User: One glutamate stands out on this target: it sits at the end of a strand, directly before three glycines, with aspartates not far away. The target is a bacterial iron-sulfur cluster assembly accessory protein, and the binder is a 75-residue minibinder. What does the binder set against that site?
Target sequence: MSENYGIIIDSSALARIKALRESGAFTAQTMLRVAVEGGGCSGFQYQIAPTDIVNDDDIVFDSAILIDEISAQYLKGSTVKFQNDLMSAMFVVDNPNATSSCGCSASFLIDPGAL
Starting binder sequence: PSPMERARARARFRLQQYKNMMDLVFLKAMQRVRRAIKRSSDGGERRRLRRELRRLKRGHRRFQRLMKRMLRMLQ

Predicted starting complex, target first:
Amino acid sequence: MSENYGIIIDSSALARIKALRESGAFTAQTMLRVAVEGGGCSGFQYQIAPTDIVNDDDIVFDSAILIDEISAQYLKGSTVKFQNDLMSAMFVVDNPNATSSCGCSASFLIDPGAL
Amino acid sequence: PSPMERARARARFRLQQYKNMMDLVFLKAMQRVRRAIKRSSDGGERRRLRRELRRLKRGHRRFQRLMKRMLRMLQ
């Protein structure tokens, strides 16, 4: 049984992925990969992209989202959601252990004690 | 706290952030190599990849030891 690290997939993200599959923009096999990579001005970056590839070290959430085991450790307690407002329509990661350094959601700092 | 104590605390915080980022970089590099080993059907290629994985593991351990020593010096 794989650990889920307390990561929650919000209903908004699930609904958006379902809509993308129904529209044909995604196939039935397409999932959303959420990953953390080293780099950027704050040290960490989220990478969010569709994929048809599942690796042995991926954790599958709700048959819709893939997070590799390494990235999951950096996303403890996070919520993946879809924001659709006047300014943007995008998937976002709400990570309680992260601080945005410049107001962009693409890079972040992690509180040292959270790891 | 004195100006020196505040400076040390800031340095320790930045070093810890650097360590956490580099740990991820090492772990992701090892993940890429492990995945390549699983995909390979060639024994020679797998041996080369396993050597690379061992080098990455050693490098990561050396890095972690260095970071621990430096963080202790900044306490």

Advisor: The glutamate is the target's Glu37, and the binder's Lys28 forms a salt bridge with both it and the target's Asp68. One long binder helix covers the site. Phe13, Gln16 and Gln17 lie near the target's Pro112, Met21 and Leu24 sit near its Phe44, and Gln31, Arg35 and Lys38 face its acidic loop, Asp56 to Asp58. Everything here about structure and binding is computed; none of it has been measured in a laboratory.

User: Take the starting design as the working design. The first round pairs glutamine 17 to leucine with leucine 24 to glutamine. How does it fare?

Advisor: Computed binding goes down sharply, and the model no longer places the binder with confidence. Before the change, Gln17's side chain hydrogen-bonds to the backbone of the target's Ile110, while Leu24 nestles among Val36, Glu37, Phe44 and Tyr74. A likely factor is polarity: leucine can't make the first contact, and glutamine is a poorer match for the largely greasy second one. The round can't divide the blame. The working design stays as it was.

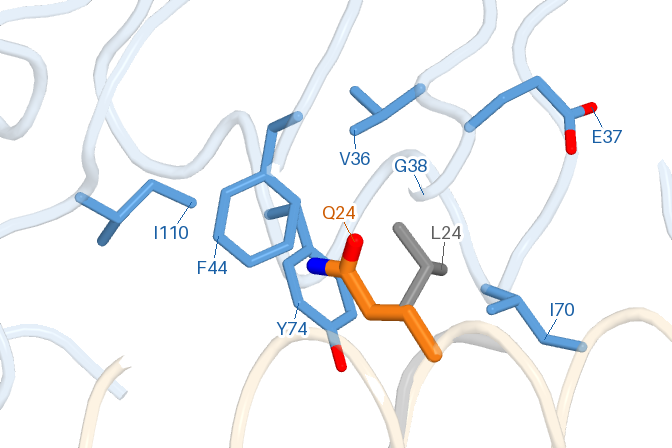
Leucine 24 to glutamine, old side chain gray and new one orange, laid onto the earlier pose beside the target's Val36, Phe44 and Tyr74 in blue. In every panel, a dashed line is a polar contact in that particular model; only those that persist from model to model count as bonds in the text.

User: Next, arginine 34 to phenylalanine with arginine 35 to leucine. What do those positions do, and what happens?

Advisor: Computed binding goes down sharply, again with no dependable pose. Arg34 only grazes the target's Ile70, but Arg35 rests on Asn55 and forms salt bridges with Asp57 and Asp58, despite having the target's Arg33 nearby. Leucine has no charge to offer those aspartates, which probably contributes, though phenylalanine 34 arrives in the same round. Neither mutation is kept.

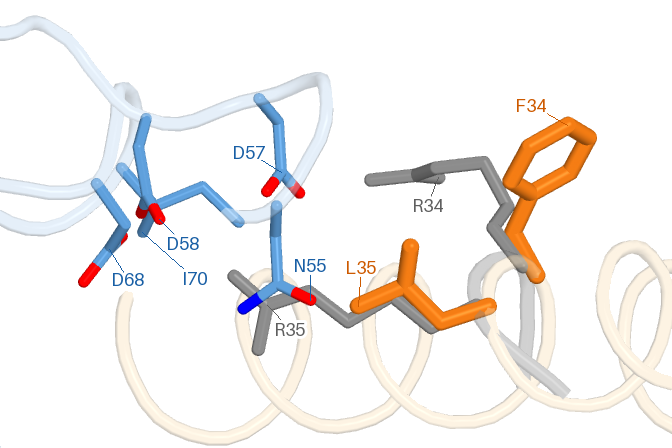
Arginine 35 to leucine and arginine 34 to phenylalanine, laid onto the earlier pose near the target's Asn55, Asp57, Asp58 and Ile70.

User: Now glutamine 17 to asparagine, together with glutamine 31 to arginine?

Advisor: Computed binding goes up, so both mutations enter the working design. Asn17 keeps the side-chain hydrogen bond to Ile110's backbone and rests on Leu109 instead of Pro112. At 31, glutamine's hydrogen bonds to Asp57 and Asp68 give way to arginine's salt bridge with Asp57, and contact with Ile70 remains. Added positive charge beside acidic residues may help, even with the target's Arg33 close by and Arg35 losing its salt bridge to Asp58. The two mutations aren't tested apart.

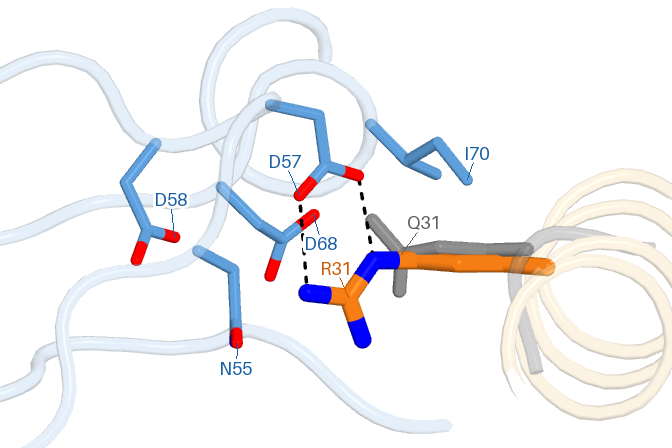
Glutamine 31 to arginine, near the target's Asp57, Asp68 and Ile70.

User: From that working design, leucine 27 to proline and arginine 31 to histidine. What follows?

Advisor: Computed binding goes down sharply, and confidence in the pose is lost. Leu27 had been lying against the target's Ile70, and Arg31 had been paired with Asp57. Proline is a poor fit in the middle of a helix, so it is a plausible culprit, but the histidine can't be cleared. Leu27 and Arg31 stay.

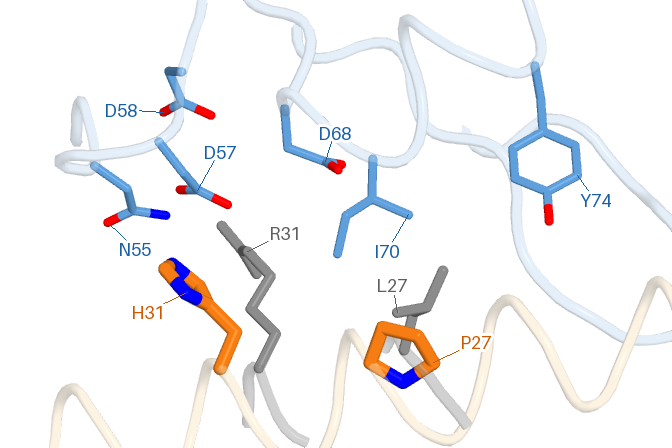
Arginine 31 to histidine and leucine 27 to proline, near the target's Asp57, Asp68, Ile70 and Tyr74.

User: What about methionine 21 to phenylalanine plus lysine 38 to histidine?

Advisor: There is a steep fall in computed binding. Phe21 touches the same target residues as Met21 did: Gly38, Gly43 and Phe44. His38 loses the salt bridge that Lys38 made with Asp56, leaving it without a stable partner. Phenylalanine's rigid bulk may also suit the glycine surface badly, but the contacts alone don't account for so large a drop. The working design is unchanged.

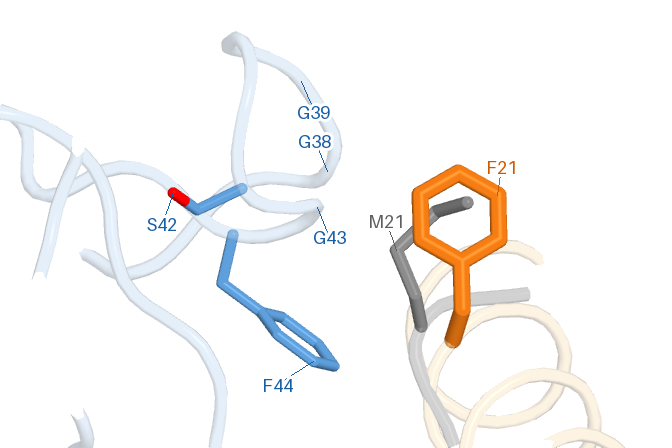
Methionine 21 to phenylalanine, beside the target's Gly38, Gly43 and Phe44.

User: And asparagine at two places, methionine 21 to asparagine and arginine 31 to asparagine?

Advisor: Computed binding goes down sharply, and the binder shifts on the target. Asn21 retains only Gly38, losing Gly43 and Phe44. Asn31 still touches Ile70 and hydrogen-bonds to Glu69, but its link to Asp57 is gone. Phe13 and Gln16 leave Pro112; Phe13 finds Cys41 instead, and Asn17 finds Gly39. Asn20 swaps its backbone hydrogen bond to Tyr74 for a side-chain one to Gly43's backbone. The short, polar asparagine probably fills Met21's place poorly. Both mutations are dropped.

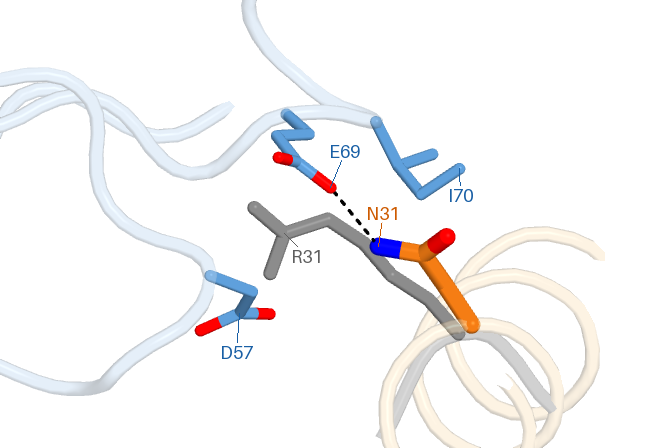
Arginine 31 to asparagine, with the old binder laid onto the new pose, near the target's Asp57, Glu69 and Ile70.

User: Suppose leucine 27 becomes alanine and arginine 31 becomes isoleucine?

Advisor: Computed binding holds about level. Ala27 and Ile31 both still touch the target's Ile70, but the salt bridge from 31 to Asp57 disappears. Meanwhile the binder's Arg32 picks up one with Glu37, which may offset the loss. So a charge at 31 doesn't look indispensable. With no gain, the working design keeps Leu27 and Arg31.

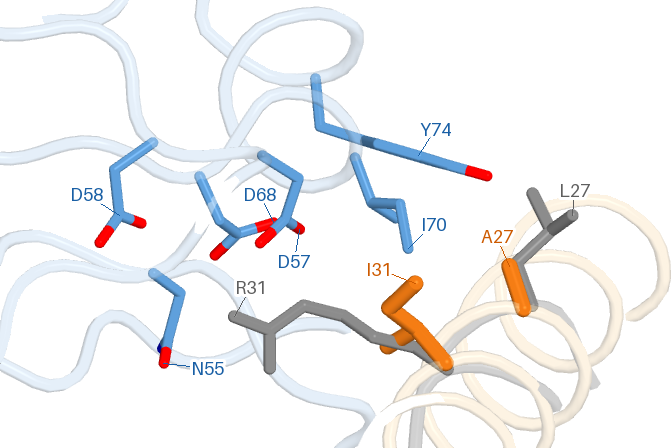
Arginine 31 to isoleucine and leucine 27 to alanine, near the target's Asp57, Asp68 and Ile70.

User: Phenylalanine 13 to isoleucine, with methionine 21 to histidine?

Advisor: Down sharply in computed binding. Ile13 hardly reaches Pro112, where Phe13 had been resting, and His21 keeps Gly38 but loses Gly43 and Phe44. The smaller side chain at 13 and the more polar one at 21 both plausibly weaken greasy contact, and their shares can't be separated. The working design carries on without them.

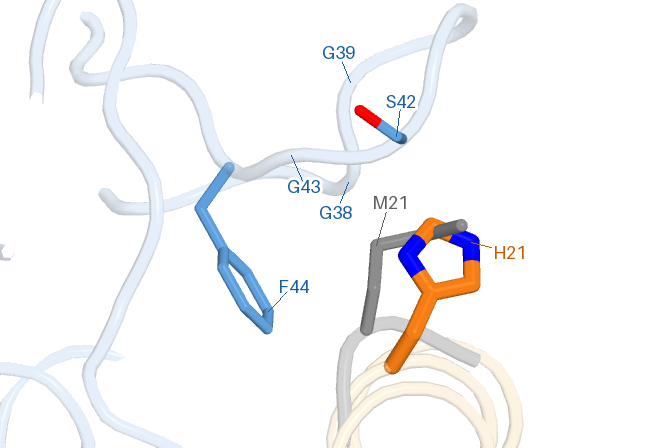
Methionine 21 to histidine, beside the target's Gly38, Gly43 and Phe44.

User: Then glutamine 16 to lysine, with glutamine 75 to arginine at the very end of the chain?

Advisor: Computed binding goes down, though less steeply than in the round before. Lys16 still lies against Pro112, residue 75 has no lasting target contact either way, and Asn17 even gains Pro112. These contacts don't explain the loss. Both glutamines stay.

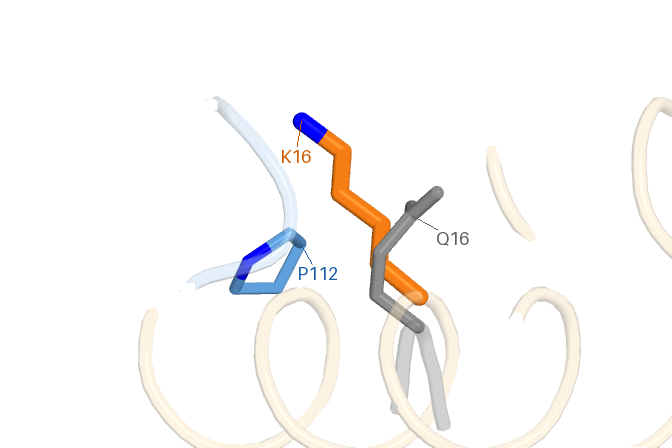
Glutamine 16 to lysine, next to the target's Pro112.

User: Methionine twice: leucine 24 to methionine and lysine 28 to methionine?

Advisor: Computed binding goes down sharply. Met24 reproduces Leu24's contacts, including the backbone hydrogen bond to Tyr74. Met28 keeps only Ile70: gone are the salt bridges with Glu37 and Asp68 and the hydrogen bonds to Ser71 and Val36's backbone. Losing lysine's charge between two acids is the likeliest reason, although Met24 isn't tested alone. Leu24 and Lys28 remain.

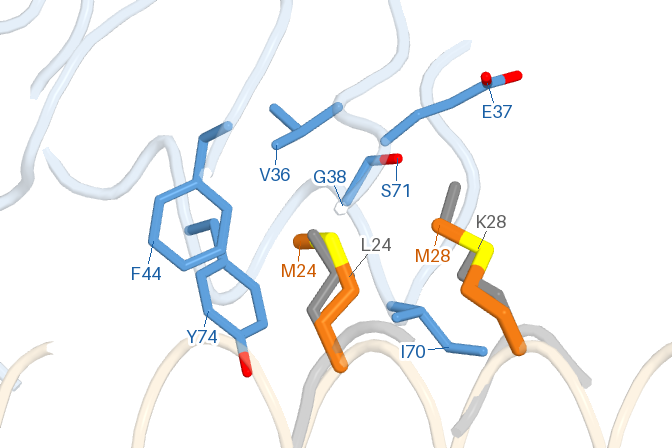
Leucine 24 to methionine and lysine 28 to methionine, near the target's Val36, Glu37, Ser71 and Tyr74.

User: Leucine 27 to arginine, with arginine 32 to asparagine?

Advisor: Computed binding goes up, and the working design now carries Arg27 and Asn32. Arg27 still lies along Ile70 and adds a hydrogen bond to the target's Gln73, a polar contact leucine can't make and a reasonable source of the gain. Residue 32 has no steady target contact before or after. Phe13 also reaches Leu109. The pair is only tested together.

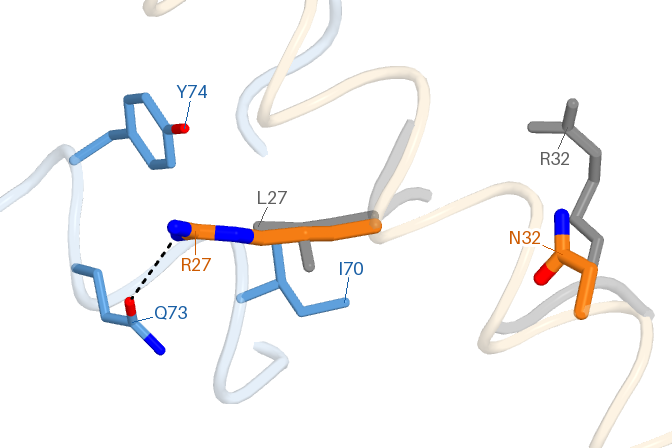
Leucine 27 to arginine and arginine 32 to asparagine, near the target's Ile70, Gln73 and Tyr74.

User: On that new working design, aspartate 23 to valine and lysine 28 to tryptophan?

Advisor: Computed binding goes down sharply, and no trustworthy pose comes back. Asp23 was only brushing Tyr74, whereas Lys28 was bound to Glu37, Asp68, Ser71 and Val36's backbone. Tryptophan is large and uncharged, so it can't replace those salt bridges, which probably matters most here. Asp23 and Lys28 are retained.

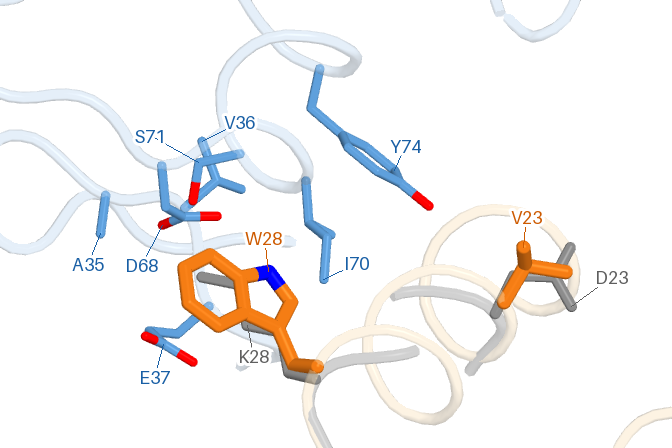
Lysine 28 to tryptophan and aspartate 23 to valine, laid onto the earlier pose near the target's Glu37, Asp68, Ser71 and Tyr74.

User: How about methionine 21 to leucine with arginine 27 to lysine?

Advisor: Computed binding goes down. Leu21 holds Gly43 and Phe44 but loses Gly38, while Lys27 keeps both Ile70 and the hydrogen bond to Gln73. Further along, Phe13 and Asn17 leave Leu109, and Asn17 trades its hydrogen bond to Ile110's backbone for contact with Pro112. Leucine's shorter reach at 21 may play a part. Met21 and Arg27 stay in place.

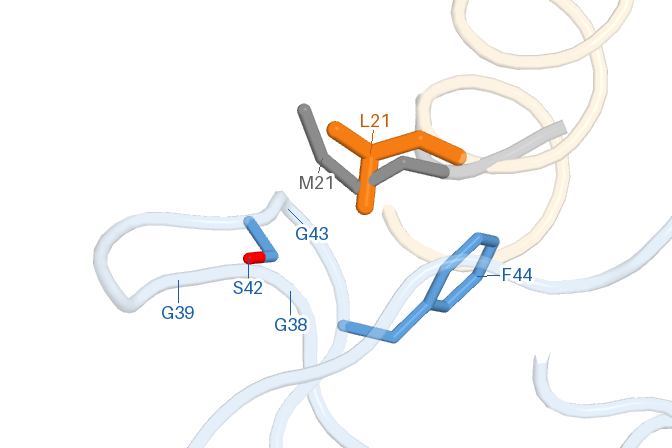
Methionine 21 to leucine, beside the target's Gly38, Gly43 and Phe44.

User: Leucine 24 to isoleucine, with arginine 39 to lysine?

Advisor: Another steep drop in computed binding. Ile24 keeps Val36, Phe44 and Tyr74 and gains Ile70, but it loses Glu37 and the backbone hydrogen bond to Tyr74. Residue 39 gives up only a faint touch on Asn55, and Phe13 loses Leu109. Isoleucine is as greasy as leucine, so its different shape is the likelier problem. The working design doesn't change.

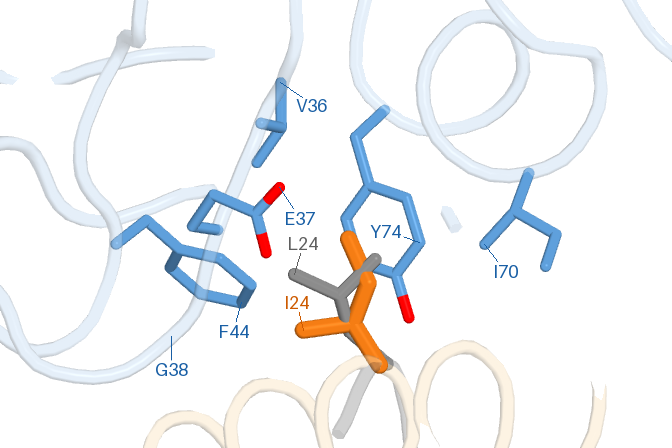
Leucine 24 to isoleucine, near the target's Val36, Glu37, Phe44 and Tyr74.

User: Asparagine 20 to leucine and aspartate 23 to asparagine?

Advisor: Computed binding stays about the same. Leu20 keeps its backbone hydrogen bond to Tyr74 and its contact with Leu115, and adds Pro112. Residue 23 only skims Tyr74, as before. The extra greasy contact brings no visible benefit, so Asn20 and Asp23 remain.

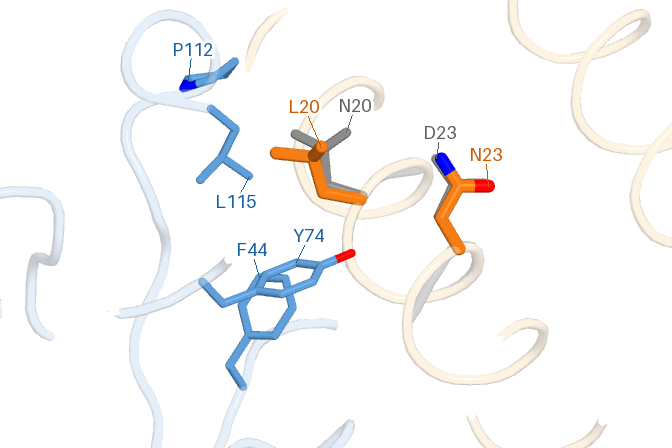
Asparagine 20 to leucine and aspartate 23 to asparagine, near the target's Tyr74, Pro112 and Leu115.

User: The same leucine at 20, now with glutamine 16 to leucine?

Advisor: No real change in computed binding. Leu16 lies on Pro112 just as Gln16 does, and Leu20 again touches Pro112 and Leu115. This edge of the site seems to accept either a polar or a greasy side chain. The working design keeps Gln16 and Asn20.

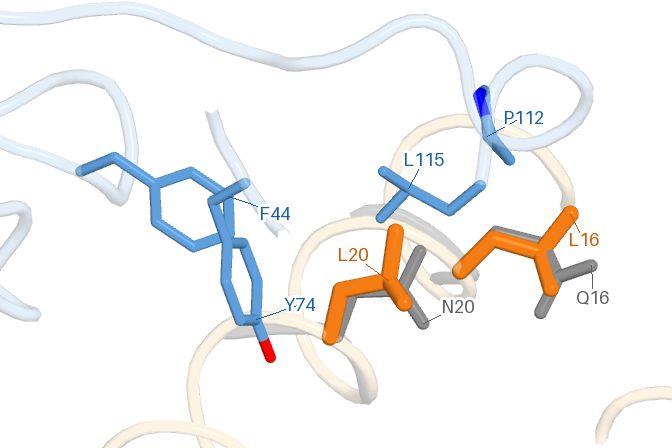
Asparagine 20 to leucine and glutamine 16 to leucine, near the target's Pro112 and Leu115.

User: Tyrosine at two positions, asparagine 20 to tyrosine and leucine 24 to tyrosine?

Advisor: Computed binding goes down sharply, even though contacts are added. Tyr20 reaches Phe44, Ile110 and Gly113's backbone; Tyr24 reaches Gly38, Ile70 and Val36's backbone. But Lys28 loses its hydrogen bond to that same Val36 backbone and its packing against Glu37, and Gln16 leaves Pro112. Two bulky rings may be crowding their neighbors. Neither is adopted.

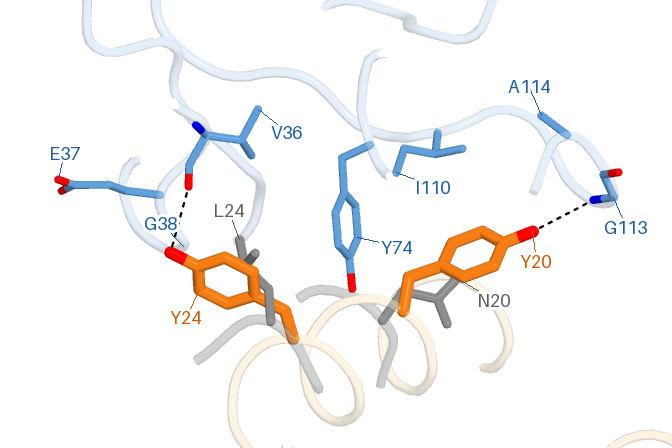
Leucine 24 to tyrosine and asparagine 20 to tyrosine, near the target's Val36, Tyr74, Ile110 and Gly113.

User: And phenylalanine 13 to aspartate, with arginine 27 to lysine?

Advisor: Computed binding goes down. Asp13 still meets Pro112 but loses Leu109, and Asn17 loses its hydrogen bond to Ile110's backbone. Lys27 keeps Arg27's contacts. A small, charged side chain is probably a poor stand-in for an aromatic ring against proline and leucine. The mutations aren't kept.

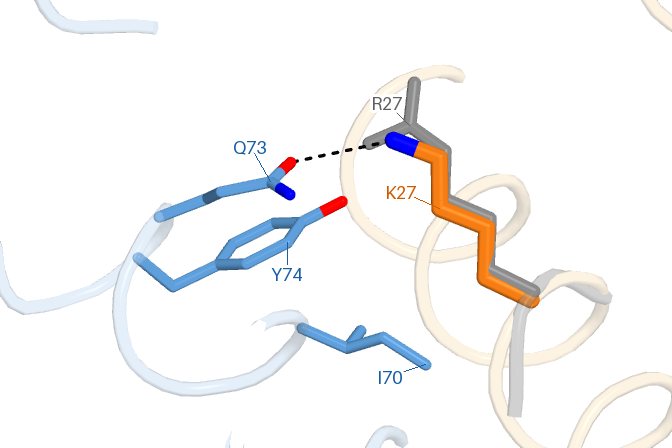
Arginine 27 to lysine, near the target's Ile70, Gln73 and Tyr74.

User: Which design comes out best overall?

Advisor: The working design with asparagine 17, arginine 27, arginine 31 and asparagine 32. Its computed binding is far above the starting design's.
Final binder sequence: PSPMERARARARFRLQNYKNMMDLVFRKAMRNVRRAIKRSSDGGERRRLRRELRRLKRGHRRFQRLMKRMLRMLQ

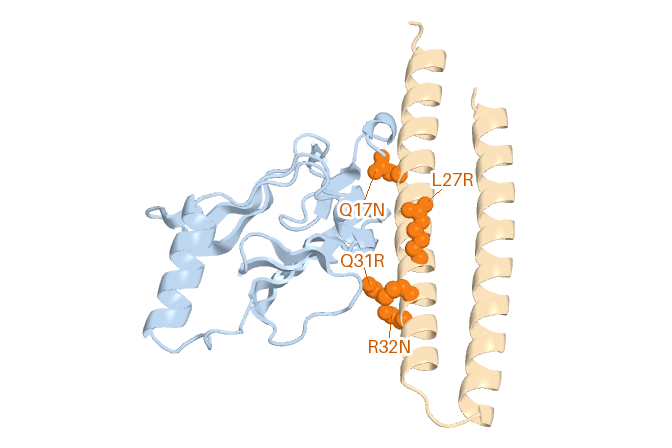
The whole final complex, target pale blue and binder pale orange, with the side chains that differ from the start as orange spheres.

User: So what does this target want from a binder?

Advisor: The predictions favor a helix with a greasy stretch and a positively charged one. Most mutations came in pairs, so these lessons are tentative.

At 28, they favor lysine, set between Glu37 and Asp68; both uncharged replacements coincide with sharp drops. At 24, they favor leucine: glutamine, methionine, isoleucine and tyrosine all appear in rounds that fall steeply, so being greasy isn't enough. Methionine looks best at 21, beside Gly38, Gly43 and Phe44, and phenylalanine at 13, against Leu109 and Pro112.

Facing the acidic loop, arginine at 35 and lysine at 38 look worth keeping. Arginine at 31 belongs to the best design, though isoleucine held level alongside alanine 27. Arginine at 27 suits Ile70 and Gln73, and asparagine at 17 suits Ile110's backbone. Positions 16 and 20 are more forgiving: leucine is tolerated at both.

What to avoid is proline within the helix, loss of charge at 28, and added bulk or polarity at 21 and 24. More contacts don't guarantee stronger predicted binding.